Biochemist: How does a nanobody grip a surface where greasy side chains lie among lysines, arginines and an exposed aspartate? Our target is Arabidopsis thaliana autophagy-related protein 8f.

Target: MAKSSFKQEHDLEKRRAEAARIREKYPDRIPVIVEKAEKSDIPTIDKKKYLVPADLTVGQFVYVIRKRIKLSAEKAIFIFVDNVLPPAGALMSSVYEEKKDDDGFLYVTYSGENTFG

Starting nanobody: QVQLVESGGGLVQAGGSLRLSCAASGSDVSFDVMGWYRQAPGKQREVVATSSRGGNTYYADSVKGRFTISRDNDKNTVDLQMNNLKPEDTADYYCRADNWPDGYNPHIYWGQGTQVTVSS

This is the structural model for those sequences.
Amino acid sequence: MAKSSFKQEHDLEKRRAEAARIREKYPDRIPVIVEKAEKSDIPTIDKKKYLVPADLTVGQFVYVIRKRIKLSAEKAIFIFVDNVLPPAGALMSSVYEEKKDDDGFLYVTYSGENTFG
Amino acid sequence: QVQLVESGGGLVQAGGSLRLSCAASGSDVSFDVMGWYRQAPGKQREVVATSSRGGNTYYADSVKGRFTISRDNDKNTVDLQMNNLKPEDTADYYCRADNWPDGYNPHIYWGQGTQVTVSS
Repeated sequence: MAKSSFKQEHDLEKRRAEAARIREKYPDRIPVIVEKAEKSDIPTIDKKKYLVPADLTVGQFVYVIRKRIKLSAEKAIFIFVDNVLPPAGALMSSVYEEKKDDDGFLYVTYSGENTFG
Repeated sequence: QVQLVESGGGLVQAGGSLRLSCAASGSDVSFDVMGWYRQAPGKQREVVATSSRGGNTYYADSVKGRFTISRDNDKNTVDLQMNNLKPEDTADYYCRADNWPDGYNPHIYWGQGTQVTVSS
């Protein structure tokens, strides 16, 4: 069972209101929640909420995550949206429209392994 | 203070080439993503090409195969080689640089622009 501590910490009504507020204030940015896969020993990110410019690619956002967790260049990182590995060349805005949660956030899980459950 | 300074714009005939350059001045800031945007008269600003410090690039469909973005992380520069230029490439071209110094909300920096005019 996948766990999202952001969903555990905030009820649905509050998450919806926050995502709507972000989209209204920053229409060219995507509200994204970034969380570590439960069983990966990759470093844990210290900030989960990101406002991501709509014209960033998945691969460009992976670089932002790598930098934030201070992952050395030789170590692998993979991201998953809805248990699927999105193509690195896809725009984050395209992933958002297809895979955003009902609360209005896009949930991204990162792992050092390319296997999903 | 961070300033992005563009150069290399000008007038060129269709089929020609130009190379745009953008340098960050007055700063040691390491940018996560740098890129080029353009705005034609009466149109919205649109992305042309972007490059992350890690090397991932993006190109708008209208420029794929004709434009090449490159960056020099040591000099904090980003260049756009524009080949086989067409009149529809006429626009003000803007450099942009993004970083996430504190995590979640990026700082976004824009240059003042350089004009590219492609004549028939």

Structural biologist: It must cover the hydrophobic parts while accommodating the charges. All structures and binding effects here are computed, not measured. Numbering runs sequentially along each chain, not by an antibody scheme.

Initially, the binder's CDR3 loop lays Trp100 against target Tyr50, Pro53, Leu56 and Val64, while CDR1 and CDR2 meet the helix carrying target Gln60 and Tyr63. Each candidate is compared with the template, the best design so far.

Biochemist: What does Pro101Gly + Tyr104Glu do in CDR3?

Structural biologist: It ranks better and becomes the template. Tyr104 rested against target Lys47 and Lys49. Glutamate keeps those contacts and the backbone hydrogen bond to target Leu51, adding salt bridges to target Lys47 and Arg68. Glycine may let the loop adjust, since the backbone of binder residues 102 and 103 now bonds to that arginine. Either change could be responsible.

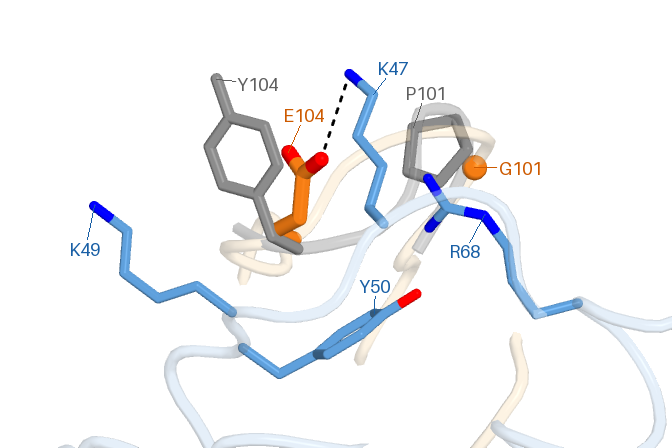
Tyr104Glu + Pro101Gly near target Lys47, Lys49 and Arg68, with old side chains gray, new ones orange and target residues blue. Here and below, any dashes link polar atoms that lie close in one sampled model; the text counts only contacts that most of the models share.

Biochemist: And Ile108Val, further along CDR3?

Structural biologist: The predicted effect is negative. The shorter branch trades target Arg29 for Pro53, and binder Asn56 loses its hydrogen bonds to target Thr57 and Gln60. Isoleucine's reach may help seat the whole binder.

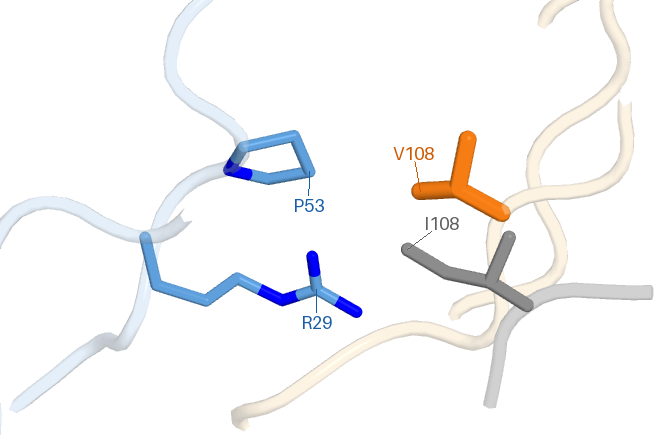
Ile108Val beside target Arg29 and Pro53.

Biochemist: What about Asp32Phe + Ser52Tyr, in CDR1 and CDR2?

Structural biologist: That ranks far worse, with no reliable binding arrangement. Asp32 formed a salt bridge with target Lys67, and little Ser52 fitted against target Gln60 and Tyr63. Removing the charge or crowding the helix could explain it.

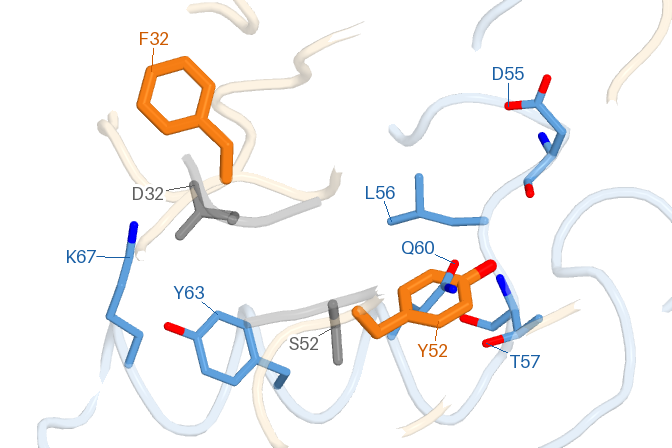
Asp32Phe + Ser52Tyr laid onto the template's pose near target Gln60, Tyr63 and Lys67.

Biochemist: How does Asn56Leu + Glu104Asp fare?

Structural biologist: It is computed to be unfavorable. Leucine still touches target Gly59 and Gln60, but the hydrogen bonds to target Thr57 and Gln60 disappear. Aspartate, a carbon shorter than glutamate, loses the salt bridges to target Lys47 and Arg68, suggesting that charge needs sufficient reach.

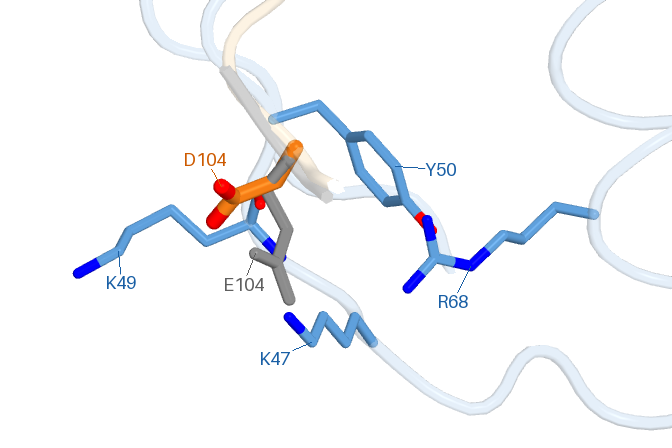
Glu104Asp near target Lys47, Lys49, Tyr50 and Arg68.

Biochemist: Asp98Ser + Trp100Tyr, both in CDR3?

Structural biologist: The pair is predicted to destabilize the complex greatly, leaving its geometry uncertain. Asp98 only grazed the target, whereas Trp100 covered target Tyr50, Pro53 and Val64. I suspect the smaller, more polar ring, though neither change appears alone.

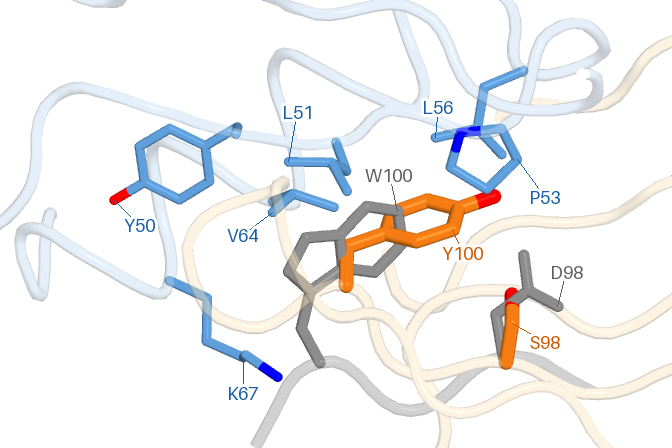
Asp98Ser + Trp100Tyr overlaid on the template's pose beside target Tyr50, Pro53, Leu56 and Val64.

Biochemist: What happens with Gly54Asp + Asn56Asp + Asn105Pro?

Structural biologist: It ranks far worse, and no convincing complex emerges. Proline cannot reproduce Asn105's hydrogen bonds to target Tyr26 and Arg29. CDR2 also acquires negative charges beside uncharged target Gln60 and Tyr63, which may be costly to shield from water.

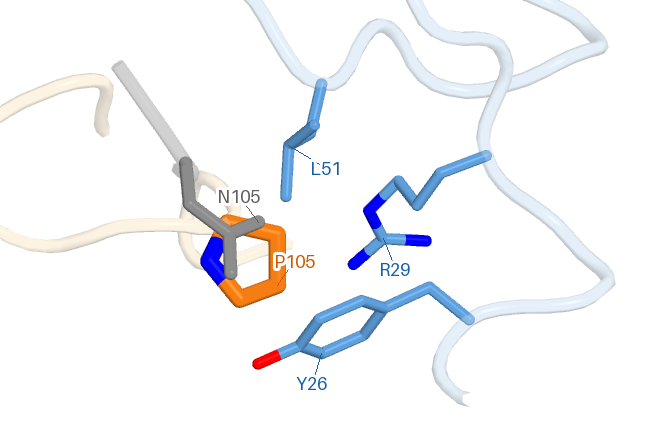
Asn105Pro near target Tyr26, Arg29 and Leu51.

Biochemist: And Glu104Pro + Asn105Gly + Ile108Pro?

Structural biologist: The predicted effect is strongly negative, without a dependable pose. Proline lacks a backbone NH, which could disrupt position 104's pairing with target Leu51. Its acid goes too, along with the Asn105 and Ile108 side chains that met target Arg29.

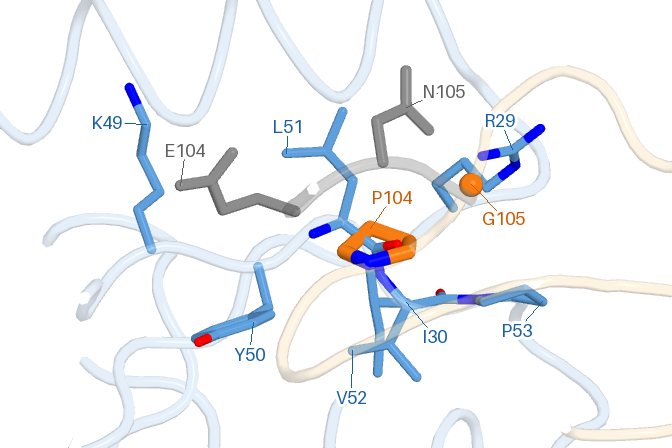
Glu104Pro + Asn105Gly placed on the template's pose along target Arg29, Lys49, Tyr50 and Leu51.

Biochemist: What does Ser52Asp do by itself?

Structural biologist: It is predicted to stabilize the complex and joins the template. Like serine, aspartate sits against target Gln60 and Tyr63, while binder Asn56 actually loses its bond to target Thr57. The contacts don't explain the gain.

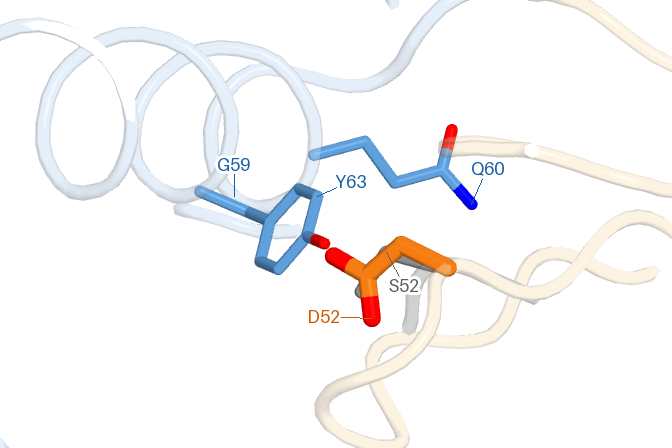
Ser52Asp beside target Gly59, Gln60 and Tyr63.

Biochemist: His107Ser, in CDR3?

Structural biologist: It ranks about the same, so the template stays. Neither side chain makes lasting contact with the target.

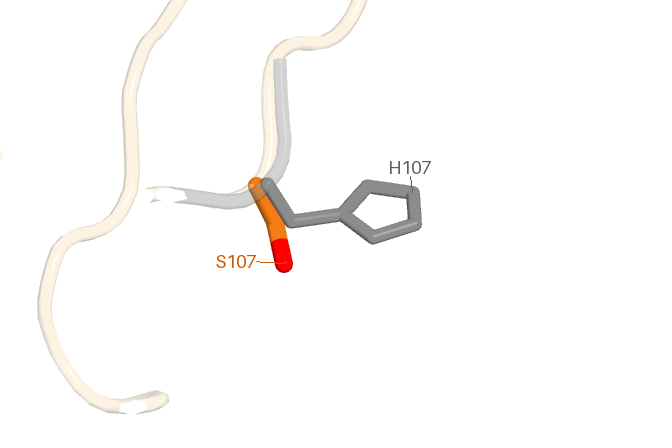
His107Ser, with no target residue close enough to draw.

Biochemist: How about Asp52Thr + Arg53Lys + Arg96Gly?

Structural biologist: That is computed to be highly unfavorable. Glycine removes CDR3's salt bridge to target Asp55, lysine loses arginine's contact with target Tyr63, and the binder shifts, carrying position 52 over to target Pro53. Binder Asp32 also parts from target Lys67. These charge pairs may help fix the orientation.

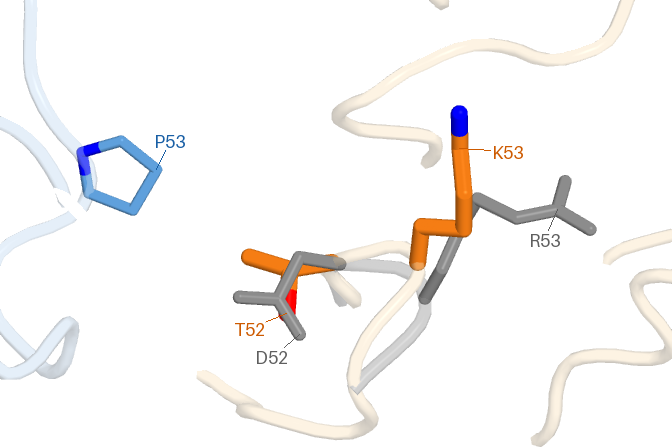
Asp52Thr + Arg53Lys near target Pro53, with the old binder laid onto the new pose.

Biochemist: And Arg53Tyr + Trp100Met?

Structural biologist: It ranks far worse. Tyrosine keeps the contact with target Tyr63, but methionine, while touching target Val52, Pro53 and Val64, misses target Tyr50. Binder Arg96 leaves target Asp55 and approaches the like-charged target Arg29. A flexible chain may position the loop less well than a broad ring.

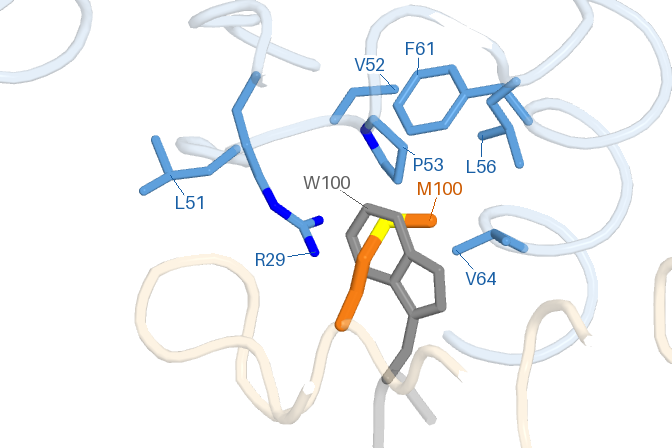
Trp100Met among target Val52, Pro53, Leu56 and Val64.

Biochemist: What comes of Tyr58Ser + Glu104Asn?

Structural biologist: The predicted effect is negative. In CDR2, serine gives up the ring's packing against target Thr57 and Leu91. Asparagine hydrogen-bonds to the backbone of target Lys49 but cannot replace the salt bridge to target Lys47. Both losses may matter.

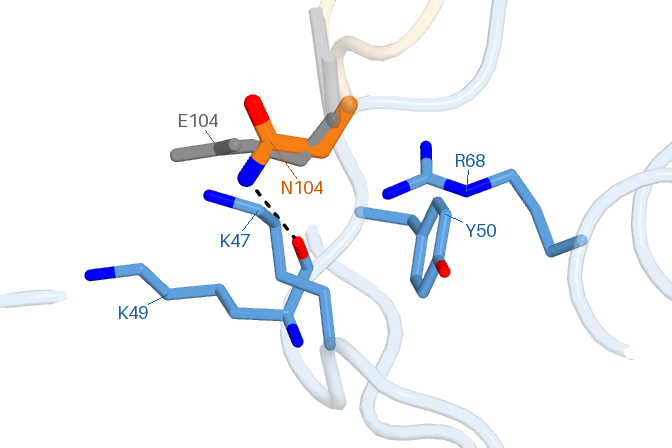
Glu104Asn near target Lys47, Lys49, Tyr50 and Arg68.

Biochemist: Gly54Ala + Asp98Leu + His107Ser?

Structural biologist: This candidate ranks better and is the new template. Alanine's methyl rests on target Tyr63 and leucine on target Pro53, where their predecessors hardly reached. Binder Trp100 gains contact with target Leu56 and a hydrogen bond to target Leu51's backbone. His107Ser was neutral alone, so the added nonpolar contact probably explains the gain.

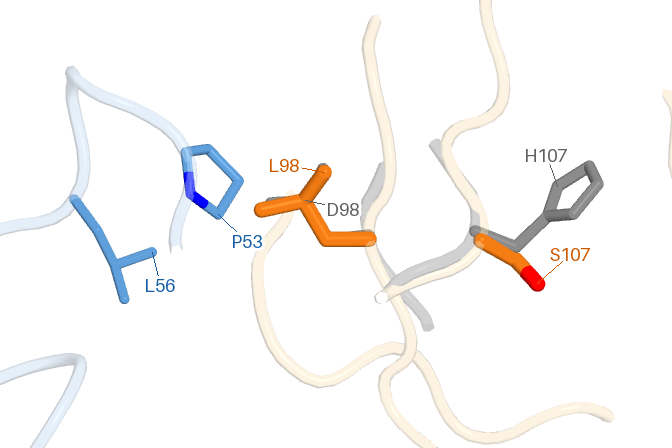
Asp98Leu + His107Ser, with target Pro53 and Leu56.

Biochemist: What about Thr50Gln + Ala54Phe + Gly103Glu?

Structural biologist: It is computed to be very unfavorable. Yet glutamine keeps threonine's bond to target Gln60 and adds one to target Asp55's backbone, phenylalanine extends from target Tyr63 to Arg66, and position 103 retains its backbone bond to target Arg68. The contacts don't account for this; strain from the extra bulk is one possibility.

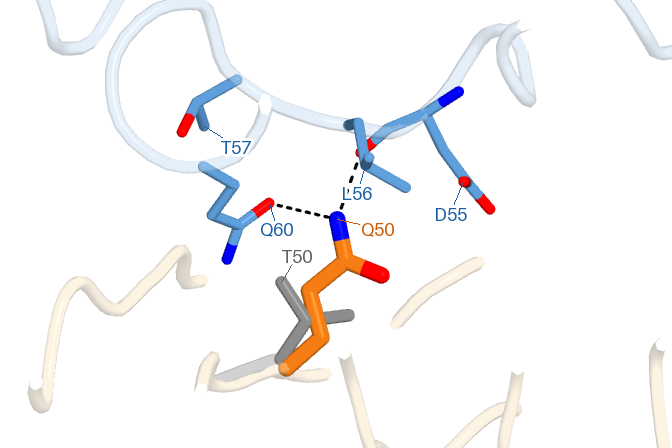
Thr50Gln near target Asp55, Leu56, Thr57 and Gln60.

Biochemist: And Thr50Asn + Ala54Asn + Asn56Glu, all in CDR2?

Structural biologist: That ranks worse. The contacts with target Gly59, Gln60 and Tyr63 survive, and Asn50 adds a bond to target Asp55's backbone. Stripping water from larger polar groups might outweigh that, but the cause is unclear.

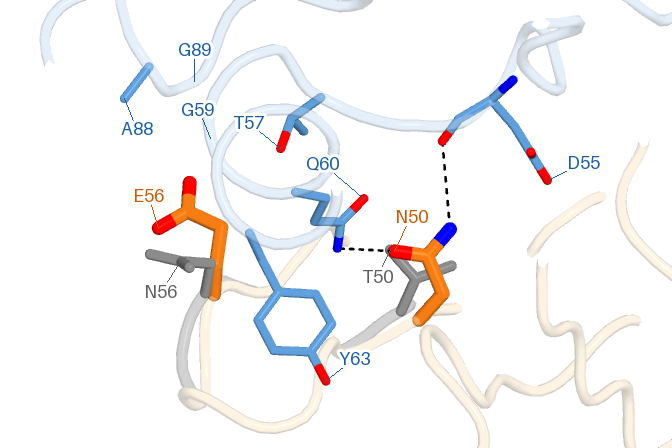
Asn56Glu + Thr50Asn around target Asp55, Thr57, Gly59 and Gln60.

Biochemist: Does Asn99Ile in CDR3 matter?

Structural biologist: The predicted effect is essentially neutral, and it isn't kept. Both side chains merely brush target Lys67. Neighboring binder Trp100 swaps its hydrogen bond to target Leu51 for one to that lysine.

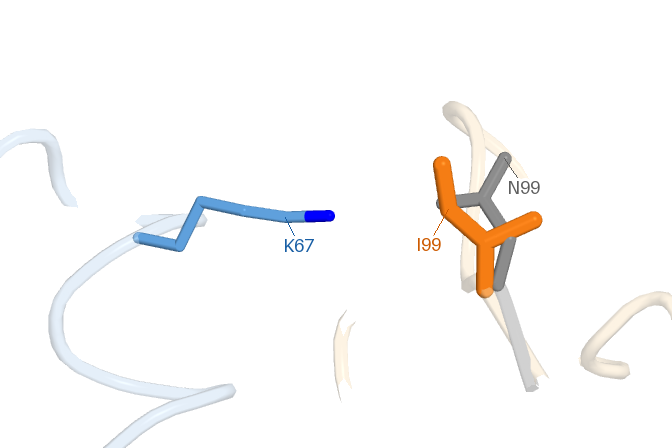
Asn99Ile beside target Lys67.

Biochemist: What about Asp102Ser + Asn105Gly + Pro106Asn?

Structural biologist: It is predicted to destabilize the complex severely. The loop's backbone bonds to target Arg68 vanish, glycine abandons target Tyr26 and Arg29, and proline's packing on target Leu51 and Pro53 goes. New contacts, including Asn106's bond to target Leu51's backbone, apparently cannot compensate.

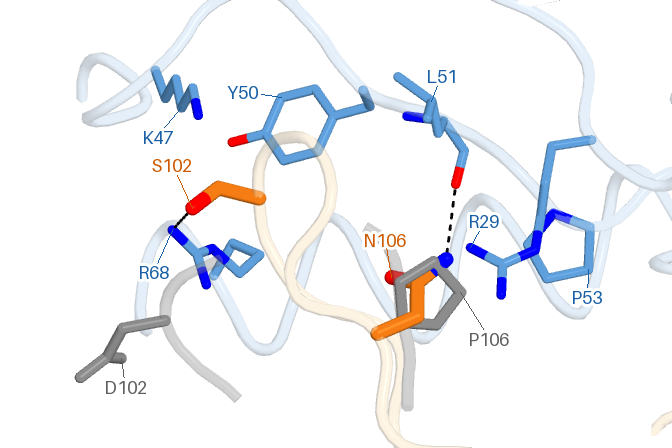
Pro106Asn + Asp102Ser near target Arg29, Lys47, Leu51, Pro53 and Arg68.

Biochemist: And Val33Phe in CDR1?

Structural biologist: It ranks worse. Valine touched just target Leu56, while the ring also reaches target Gln60, Tyr63 and Val64. However, binder Asp52 loses target Gln60 and binder Arg53 loses target Tyr63, so the ring seems to displace its neighbors.

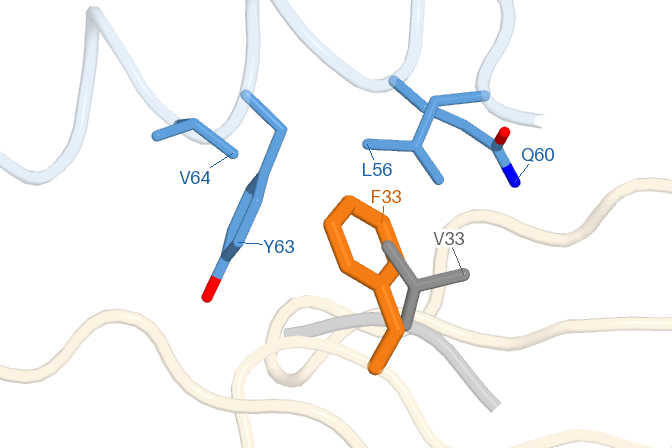
Val33Phe against target Leu56, Gln60, Tyr63 and Val64.

Biochemist: Which design comes out on top?

Structural biologist: The one carrying Ser52Asp + Gly54Ala + Asp98Leu + Pro101Gly + Tyr104Glu + His107Ser. It ranks far better than the start, with a confidently predicted interface.

Final nanobody: QVQLVESGGGLVQAGGSLRLSCAASGSDVSFDVMGWYRQAPGKQREVVATSDRAGNTYYADSVKGRFTISRDNDKNTVDLQMNNLKPEDTADYYCRALNWGDGENPSIYWGQGTQVTVSS

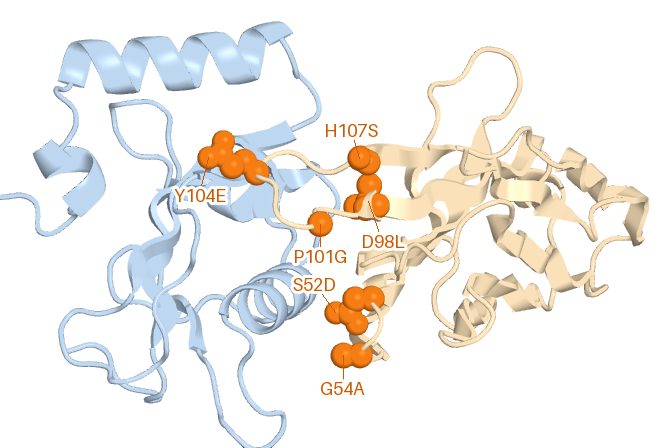
The final complex, with the target pale blue, the binder pale orange and side chains differing from the start as orange spheres.

Biochemist: So what does this target want?

Structural biologist: The predictions favor a hydrophobic center in CDR3: Trp100 over target Tyr50, Pro53, Leu56 and Val64, with Leu98 and Pro106 also on that proline. Nearby, they favor loop backbone bonded to target Leu51 and Arg68, Asn105 bonded to target Tyr26 and Arg29, and Ile108 reaching that same Arg29. Glutamate appears to suit position 104, although its salt bridges do not persist in the final model.

Around this center, binder Asp32 pairs with target Lys67, while binder Arg96 and framework Tyr37 hold target Asp55. Along the helix, compact binder residues are favored: Val33, Thr50, Asp52, Ala54 and Asn56, flanked by Arg53 on target Tyr63 and Tyr58 on target Leu91.

The predictions argue against large rings at binder positions 33, 52 and 54, replacing Trp100, proline at 104 or 105, and removing the charge pairs. Most of those warnings come from combined changes, so individual blame remains uncertain.